The surface that this antibody Fv covers on its target, a DUF2493 domain-containing protein, is made of two helices, adjacent strands and their loops, and mixes hydrophobic with charged side chains. The heavy chain lies mainly over the later helix and the loop after it, the light chain over the earlier helix and the final strand. Every structure here is a model, and every effect on binding comes from a computed interface score, not an experiment.

The target sequence is: MKVGIVGGDSSYINIVDEILDKLIKDSGVYLFTMFSAGIKGSIHTEPSLAQQYSALRGIPCVRKEYTSLDKLIQGICKEVDYLIILNDKSQPIKRLFMSYKQTGKHGSIIEI

The starting antibody, numbered sequentially along each chain, is: VH: QVQLQQPGAELVKPGASVKLSCKASGYGAAKSIIHWVKQRPGHGLEWIGEISILYGKTNYNEKIQKKATLTADKSSSTAFMQLSSLTSEDSAVYYCARLNAENLLDVWGAGTTVTVSS VL: DILLTQSPAILSVSPGERVSFSCRASQSVLKNLHWYQQRTNGSPRLLIKYASQLESGIPSRFSGSGSGTDFTLSINSVESEDIANYYCQQSLFLPLTFGSGTKLEIK

The two are predicted to dock like this:
């Protein structure tokens, strides 16, 4: 089971931790892998929330880089089994949400 | 922009099945994600499930999955819900609603009143 | 499943009065709580999104507040067209769940 997290920043790590604690409790799945996606060539001042959660809880994390937003969305929809979206109401996030929802896979959307 | 059309009423016998339609029209209708909601007289609203018209992908409320089967016809932009083994407890108004990009049910059909005759 | 409990079941008020509707969640839904109006023989109508945001086309007399488990819908000056049932709904986790509803009556 691969769990993705998109949007937000490090200030949301406790909310993400709460969501994933509930997922574990409700599903009984305690062995999963974090999935982190980025745009190739982008500059980042901190690790993604998926990478931060991985470090916090000792959960494995897989990172993939994509050449465009369109390919990143397609990649997330292909790889992720559970997606947490920190919704800033931006067009990239709305596009990801609608594309992911078409897959029928589960996830959580959190307003920020 | 999207509009949802439902037939007004269905009268059915106990033990039978009924197939309810929800036709989406307007820009982006074939890409609609449709939710189904049940409302019995004197009761609140109960979520049944959701379907992607475009791909036919479904999620069900686990406690009512045995009653409902969700399908879609992409070419007509129509979602369907089949209810089986009907009893008097299935007498209700059944709404379809569209999910928007903000995770909101912002457009609703007029509802289909299903009456299961005794 | 997240249980949404609405109180009171019935509000009976005079035109122009301020009213408040309560919704309590069995566990935190953060701000992922929405309010709907349903008039007699009508479909649900989205009023308030994400606890406090007014939906386009909804009169400004409607407002919402809260976060976590406790939420309030308010009408600052009730009008006769506001006679309806009011429902809260959470969208943080599947299955989606609705509150039991509060009926607004005008004396």
């Amino acid at each position: 089971m691969k769990v993705g997290i998109v949007g937000g920043d490090s200030s949301y790590i406790n909310i993400v931790d709460e969501i994933l604690d509930k997922l574990i409790k409700d599903s009984g799945v305690y062995l999963f892998t974090m999935f982190s996606a980025g745009i190739k060539g982008s500059i980042h001042t901190e690790p993604s929330l998926a990478q931060q959660y991985s470090a916090l809880r000792g959960i494995p994390c897989v990172r993939k880089e994509y050449t465009s937003l369109d390919k990143l969305i397609q990649g997330i929809c292909k790889e992720v089994d559970y997606l947490i979206i920190l919704n800033d109401k931006s067009q990239p996030i709305k596009r990801l949400f609608m594309s992911y929802k078409q897959t029928g896979k589960h996830g959580s959307i959190i307003e920020i | 922009q999207v509009q949802l059309q439902q037939p007004g009423a269905e009268l059915v016998k106990p033990g039978a099945s009924v197939k309810l339609s929800c036709k989406a029209s307007g820009y982006g209708a074939a890409k609609s994600i449709i939710h189904w909601v049940k409302q019995r007289p004197g009761h609140g609203l109960e979520w049944i499930g959701e379907i992607s018209i475009l791909y036919g992908k479904t999620n069900y409320n686990e406690k009512i999955q045995k009653k409902a089967t969700l399908t879609a016809d992409k070419s007509s932009s129509t979602a369907f819900m089949q209810l089986s083994s009907l009893t008097s407890e299935d007498s209700a108004v059944y709404y379809c609603a569209r999910l928007n990009a903000e995770n909101l049910l912002d457009v609703w059909g007029a509802g289909t009143t299903v009456t299961v005759s005794s | 499943d997240i249980l949404l409990t609405q109180s009171p079941a019935i509000l009976s008020v005079s035109p122009g009065e301020r009213v408040s509707f309560s919704c309590r969640a069995s566990q935190s839904v953060l701000k992922n709580l929405h309010w709907y109006q349903q008039r007699t023989n009508g479909s649900p109508r989205l009023l308030i999104k994400y606890a406090s945001q007014l939906e386009s086309g909804i009169p400004s007399r409607f407002s919402g507040s809260g976060s976590g488990t406790d939420f309030t819908l308010s009408i600052n000056s009730v009008e006769s067209e506001d006679i309806a049932n009011y429902y809260c709904q959470q969208s943080l986790f599947l299955p989606l769940t609705f509150g039991s509803g509060t009926k607004l009556e005008i004396k």

The first variant, with leucine in place of heavy Ser52 and arginine in place of light Leu92, ranks far worse than the starting design. Heavy Ser52, in CDR-H2, hydrogen-bonds to target Gln102, which leucine's side chain cannot do. Light Leu92, in CDR-L3, grazes target Gly107 to Ile110, an uncharged stretch with no obvious partner for arginine. The variant cannot be placed reliably on the target, and either substitution could be responsible.

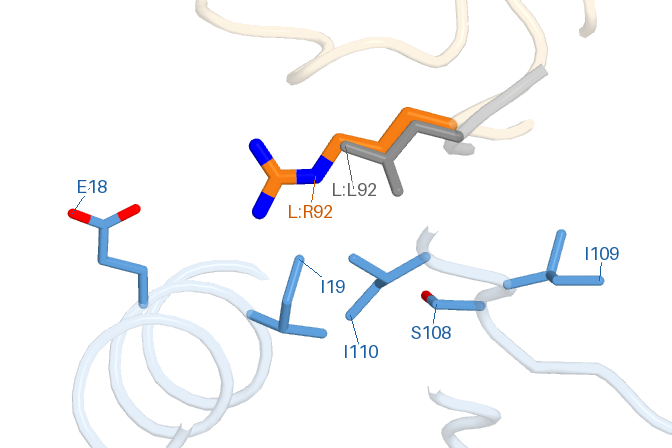
Arginine in place of light Leu92, overlaid on the earlier pose near target Ser108, Ile109 and Ile110, with the old side chain gray, the new one orange and the target blue. Here and below, any dashes link polar atoms that lie close in one sampled model; only those that persist from model to model count as bonds in the text.

Isoleucine in place of heavy Glu102 is predicted to be very harmful. This CDR-H3 glutamate only brushes target Lys89 and Lys94, yet without it the model finds no convincing pose. Attraction between opposite charges reaches beyond direct contact, so an acid near two lysines may contribute more than its contacts suggest.

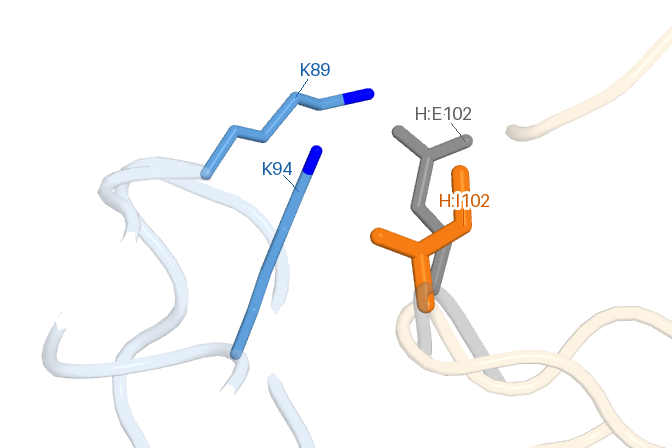
Isoleucine in place of heavy Glu102, overlaid on the earlier pose beside target Lys89 and Lys94.

With threonine in place of heavy Ile53, the modelled interface improves, and this becomes the best design so far. Neither residue makes lasting contact with the target from this CDR-H2 position. Elsewhere, light Asn32 gains a hydrogen bond to the backbone of target Ile109. The effect appears indirect, and the local contacts do not explain it.

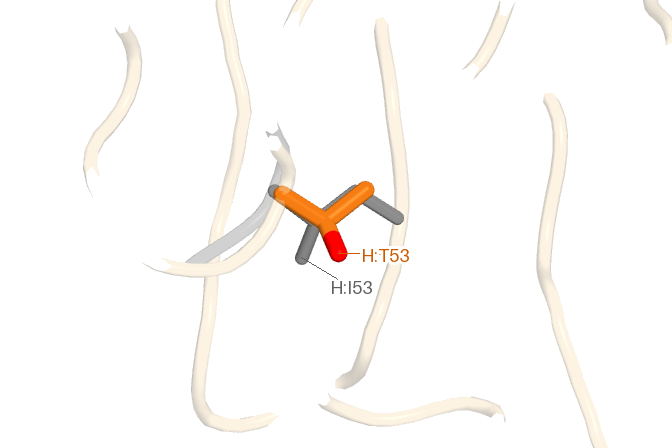
Threonine in place of heavy Ile53, with no target residue near enough to be drawn.

Arginine in place of light Gln27 is markedly inferior by the score. The CDR-L1 glutamine rests against target Lys22 and hydrogen-bonds to it. Arginine instead forms a salt bridge with target Glu18, while light Gln53 loses its hydrogen bond to target Lys89. The new ion pair apparently cannot repay these losses, and a positive charge may sit poorly near target Lys22.

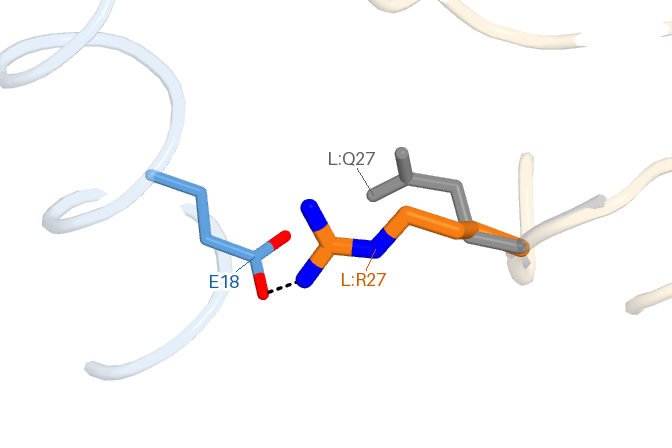
Arginine in place of light Gln27 beside target Glu18, with the old binder overlaid on the new pose.

A variant with asparagine in place of heavy Glu50 and tryptophan in place of light Phe93 ranks far worse. Heavy Glu50 forms a salt bridge with target Lys101 that neutral asparagine cannot reproduce. Light Phe93 lies against target Lys22, where a larger ring may not fit. No dependable pose remains to distinguish these possibilities.

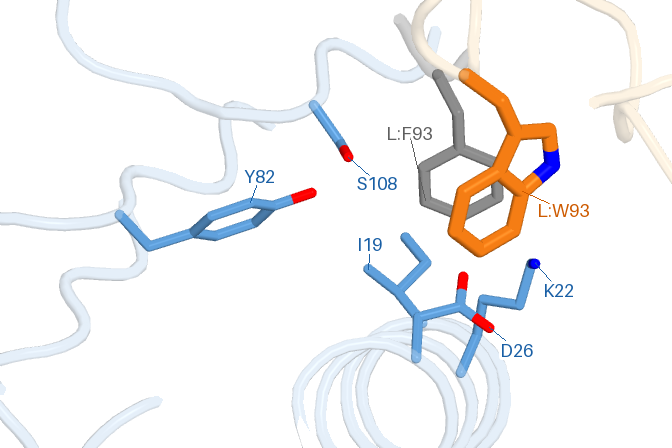
Tryptophan in place of light Phe93, overlaid on the earlier pose among target Ile19, Lys22, Asp26, Tyr82 and Ser108.

Phenylalanine in place of light Leu30 is predicted to be helpful and joins heavy Thr53 in the best design so far. The CDR-L1 leucine packs only against target Ile110. The ring keeps that contact and also reaches target Ile15, Glu18 and Ile19, spanning the final strand and the earlier helix. Covering more of this largely hydrophobic patch is the likely benefit.

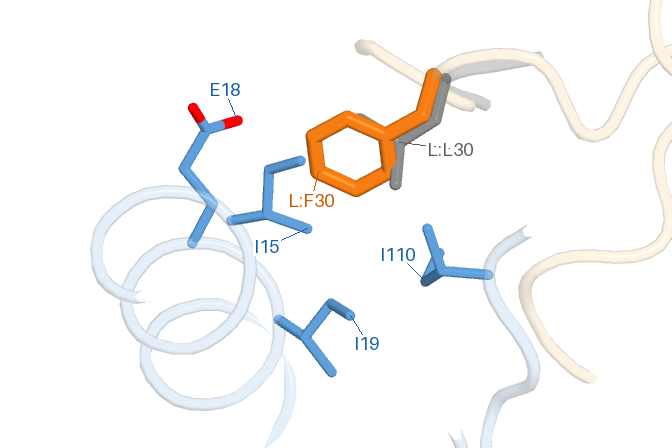
Phenylalanine in place of light Leu30 among target Ile15, Glu18, Ile19 and Ile110.

Threonine in place of heavy Leu99 is predicted to be harmless, but brings no clear gain and is not kept. The CDR-H3 leucine touches target Phe97 and Lys101, whereas the shorter threonine reaches only Phe97. Packing against the lysine from this position therefore seems dispensable.

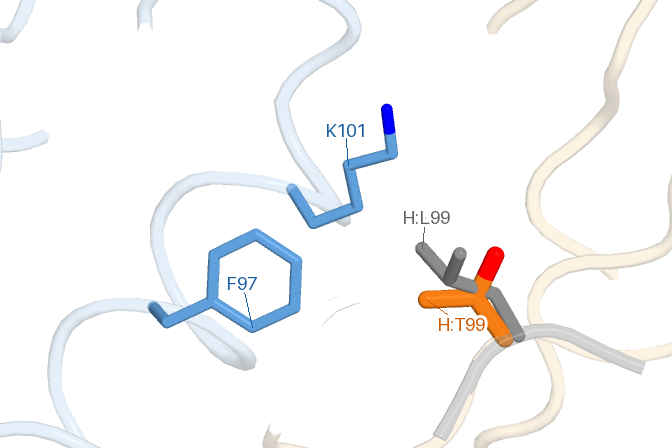
Threonine in place of heavy Leu99 beside target Phe97 and Lys101.

With tyrosine in place of heavy Lys31 and phenylalanine in place of heavy Asn100, the modelled interface deteriorates sharply. Heavy Lys31, in CDR-H1, hydrogen-bonds to target Gln102 through its own backbone, and heavy Asn100, in CDR-H3, skims target Phe97 and Met98. The variant has no trustworthy pose. One or both rings may crowd the loops against the helix, though this is conjecture.

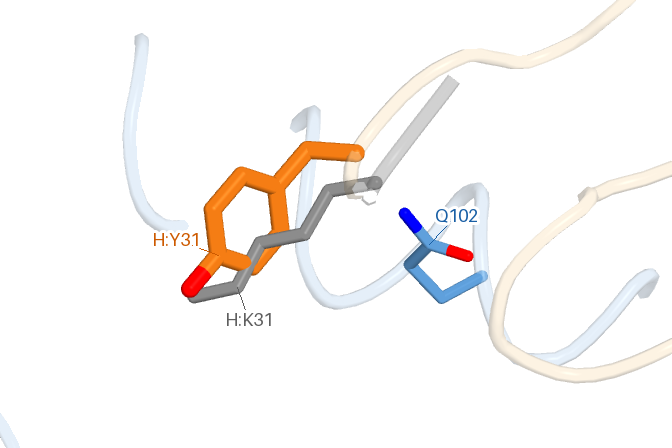
Tyrosine in place of heavy Lys31, overlaid on the earlier pose beside target Gln102.

Proline in place of both heavy Tyr55 and light Leu94 ranks far worse. The heavy proline still rests on target Gln102, and the light one, like the leucine, hardly meets target His106. The losses lie elsewhere: heavy Ser52 no longer hydrogen-bonds to target Gln102, nor heavy Asn59 to target His106, and light Gln27 stops packing against target Lys22. Proline restricts the backbone and lacks an amide hydrogen, so either substitution may distort a loop and displace other contacts.

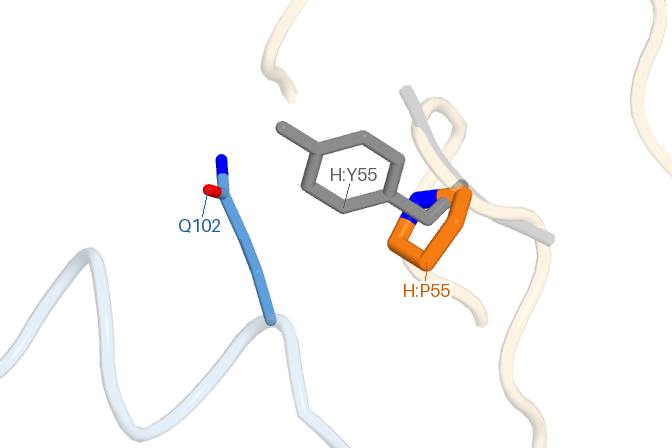
Proline in place of heavy Tyr55 beside target Gln102.

Leucine in place of heavy Ile33 is predicted to be severely harmful. The CDR-H1 isoleucine fits against target Lys101 and Gln102, and with leucine the pose becomes uncertain. The two side chains are isomers of similar hydrophobicity, which suggests that shape, specifically isoleucine's branch next to the backbone, matters here.

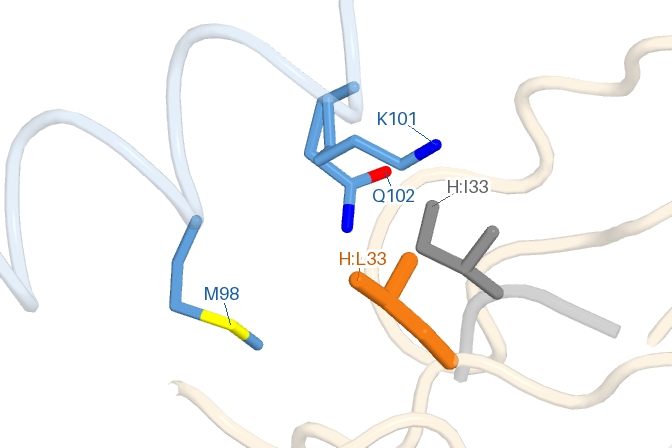
Leucine in place of heavy Ile33 near target Met98, Lys101 and Gln102.

Asparagine in place of heavy Ser52, together with glutamate in place of light Gln53, is far inferior by the score. Asparagine is polar but may be too large to reproduce serine's hydrogen bond to target Gln102. Light Gln53, in CDR-L2, hydrogen-bonds to both target Lys89 and Glu111, and glutamate could attract the former while repelling the latter. The variant yields no reliable pose, and the cause cannot be assigned to one substitution.

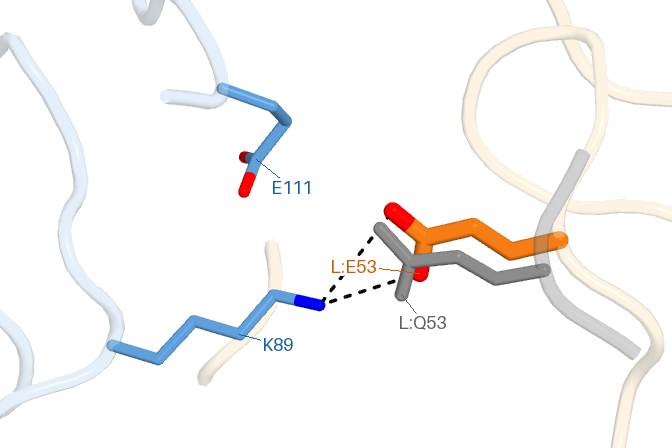
Glutamate in place of light Gln53 beside target Lys89 and Glu111.

Valine in place of light Phe93 makes the modelled interface deteriorate greatly. In the best design so far, this CDR-L3 ring lies against target Ile19 and Lys22. Valine only grazes target Tyr82 and Ser108. It is hydrophobic too, but seems too short to reach the helix.

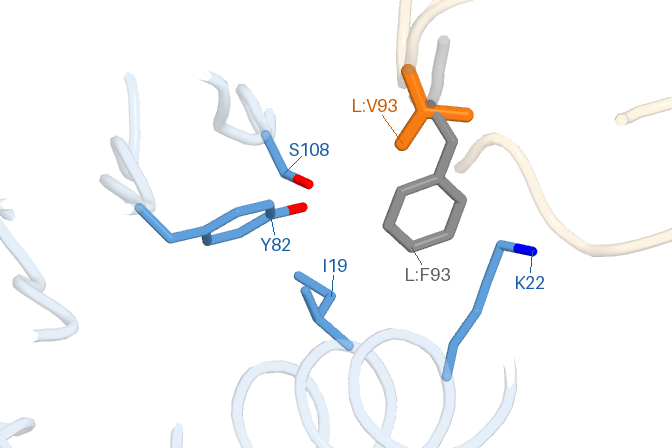
Valine in place of light Phe93 among target Ile19, Lys22, Tyr82 and Ser108.

The variant with histidine in place of both light Tyr50 and light Leu92 ranks much worse. Light His50 keeps the tyrosine's packing against target Glu111 and adds a hydrogen bond to it. Light His92, however, only brushes target Gly107 to Ile109, without the bond that the leucine's backbone now makes to target Ser108. Light Gln53 also loses its bond to target Lys89, and light Phe93 its contact with target Ile19. One added bond seems not to offset these losses, whichever histidine causes them.

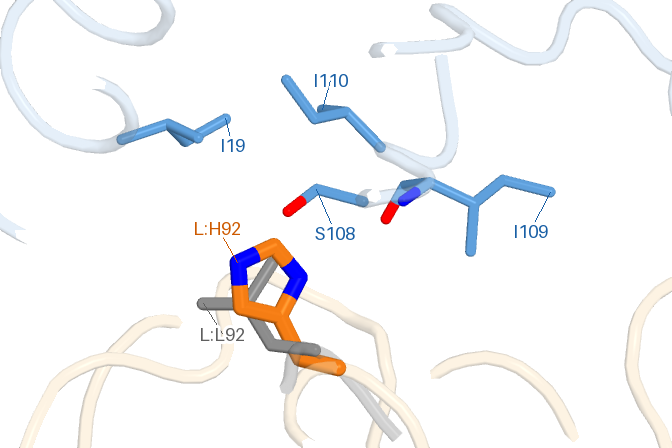
Histidine in place of light Leu92 near target Ile19, Ser108, Ile109 and Ile110.

Proline in place of heavy Ser52 with tryptophan in place of light Phe30 is predicted to be harmful. Proline still packs against target Gln102 but has no hydroxyl to bond with it. Tryptophan keeps target Ile15 and Ile110 and trades Glu18 and Ile19 for Tyr12, while light Leu92 gains packing against target Ile110. The cost may lie in the missing bond, the shifted ring or both.

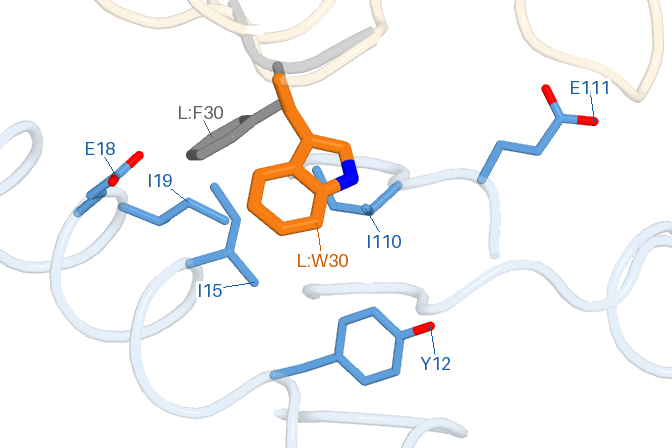
Tryptophan in place of light Phe30 among target Tyr12, Ile15, Glu18, Ile19 and Ile110.

Lysine in place of light Asn32 ranks far worse. The short CDR-L1 amide hydrogen-bonds to the backbone of target Ile109, and with lysine the model settles on no credible pose. A long, charged side chain probably cannot fit so close to the strand, even with target Glu111 nearby.

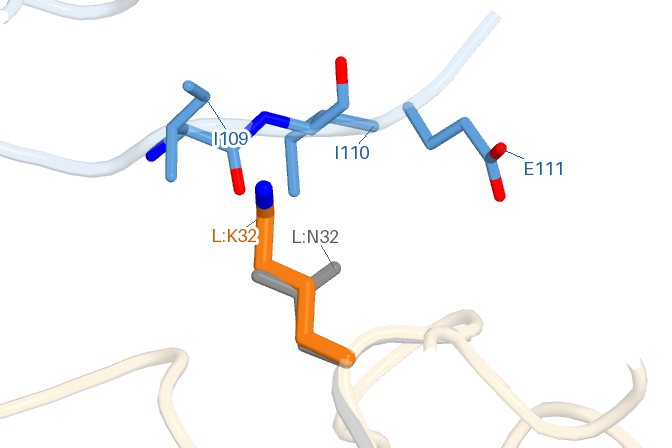
Lysine in place of light Asn32, overlaid on the earlier pose beside target Ile109, Ile110 and Glu111.

Leucine in place of light Tyr50 leaves the modelled interface about level, and tyrosine is retained. Both side chains pack against target Glu111 from CDR-L2, so neither the ring nor its hydroxyl appears necessary for this contact.

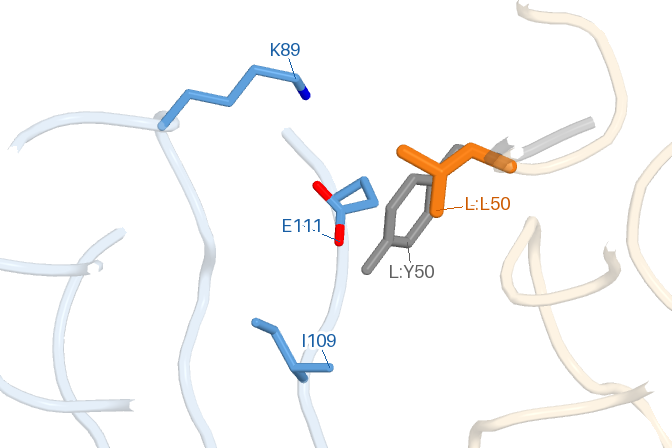
Leucine in place of light Tyr50 near target Lys89, Ile109 and Glu111.

Aspartate in place of both heavy Lys31 and heavy Asn100 is superior by the score, and both are kept. Heavy Asp31 preserves the backbone hydrogen bond to target Gln102, and heavy Asp100 still just skims target Phe97 and Met98. Light Phe30 loses its contact with target Ile19. The contacts do not account for the gain, but the pair makes the binder more negative near the helix bearing target Lys94 and Lys101, which may help. Neither aspartate can be credited alone.

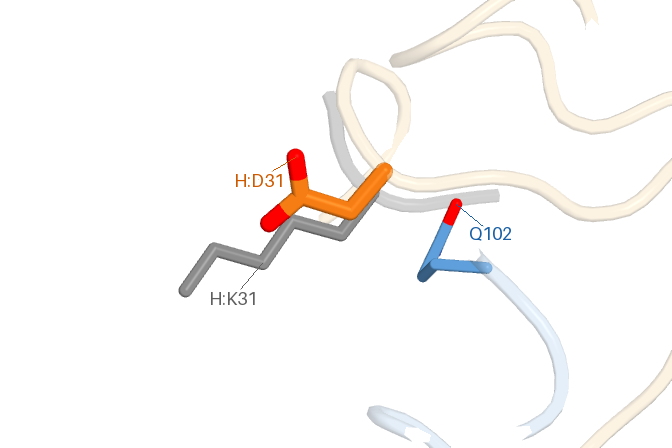
Aspartate in place of heavy Lys31 beside target Gln102.

The best design overall thus carries heavy Asp31, Thr53 and Asp100 and light Phe30. It ranks far better than the start and its interface is predicted with confidence, although real binding remains untested.

Its sequence is: VH: QVQLQQPGAELVKPGASVKLSCKASGYGAADSIIHWVKQRPGHGLEWIGEISTLYGKTNYNEKIQKKATLTADKSSSTAFMQLSSLTSEDSAVYYCARLDAENLLDVWGAGTTVTVSS VL: DILLTQSPAILSVSPGERVSFSCRASQSVFKNLHWYQQRTNGSPRLLIKYASQLESGIPSRFSGSGSGTDFTLSINSVESEDIANYYCQQSLFLPLTFGSGTKLEIK

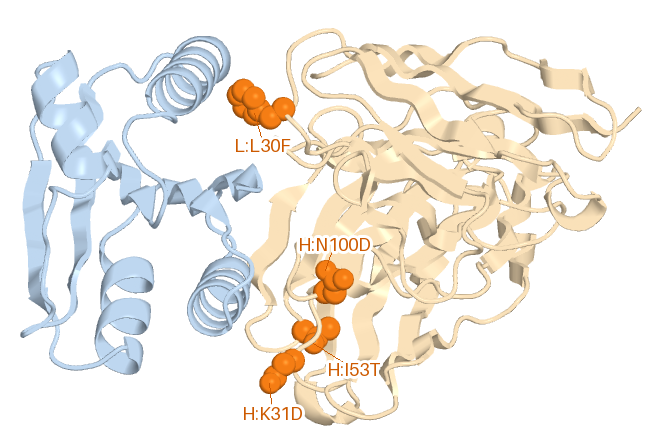
The final complex, with the target pale blue, the binder pale orange and the side chains that differ from the start as orange spheres.

On the heavy side, the predictions favor a close fit around target Lys101 and Gln102, with the branched shape of Ile33. They also favor keeping the Glu50 salt bridge and the small Ser52 hydroxyl, although these positions change only in paired variants. Negative charge appears to suit this lysine-bearing region, as heavy Glu102 and the two aspartates suggest.

On the light side, the predictions favor phenylalanine at position 30, over target Ile15 and Ile110, and at position 93, against target Ile19 and Lys22. They favor neutral amides at position 27 beside target Lys22, at 32 against the backbone of target Ile109 and, less certainly, at 53 beside target Lys89. Heavy position 99 and light position 50 tolerate smaller side chains. The substitutions to avoid are positive charges at light 27 or 32, a short side chain at light 93, a reshaped one at heavy 33 and a hydrophobic one at heavy 102. Prolines in the contact loops and aromatic rings at heavy 31 and 100 are also suspect, on the evidence of paired substitutions.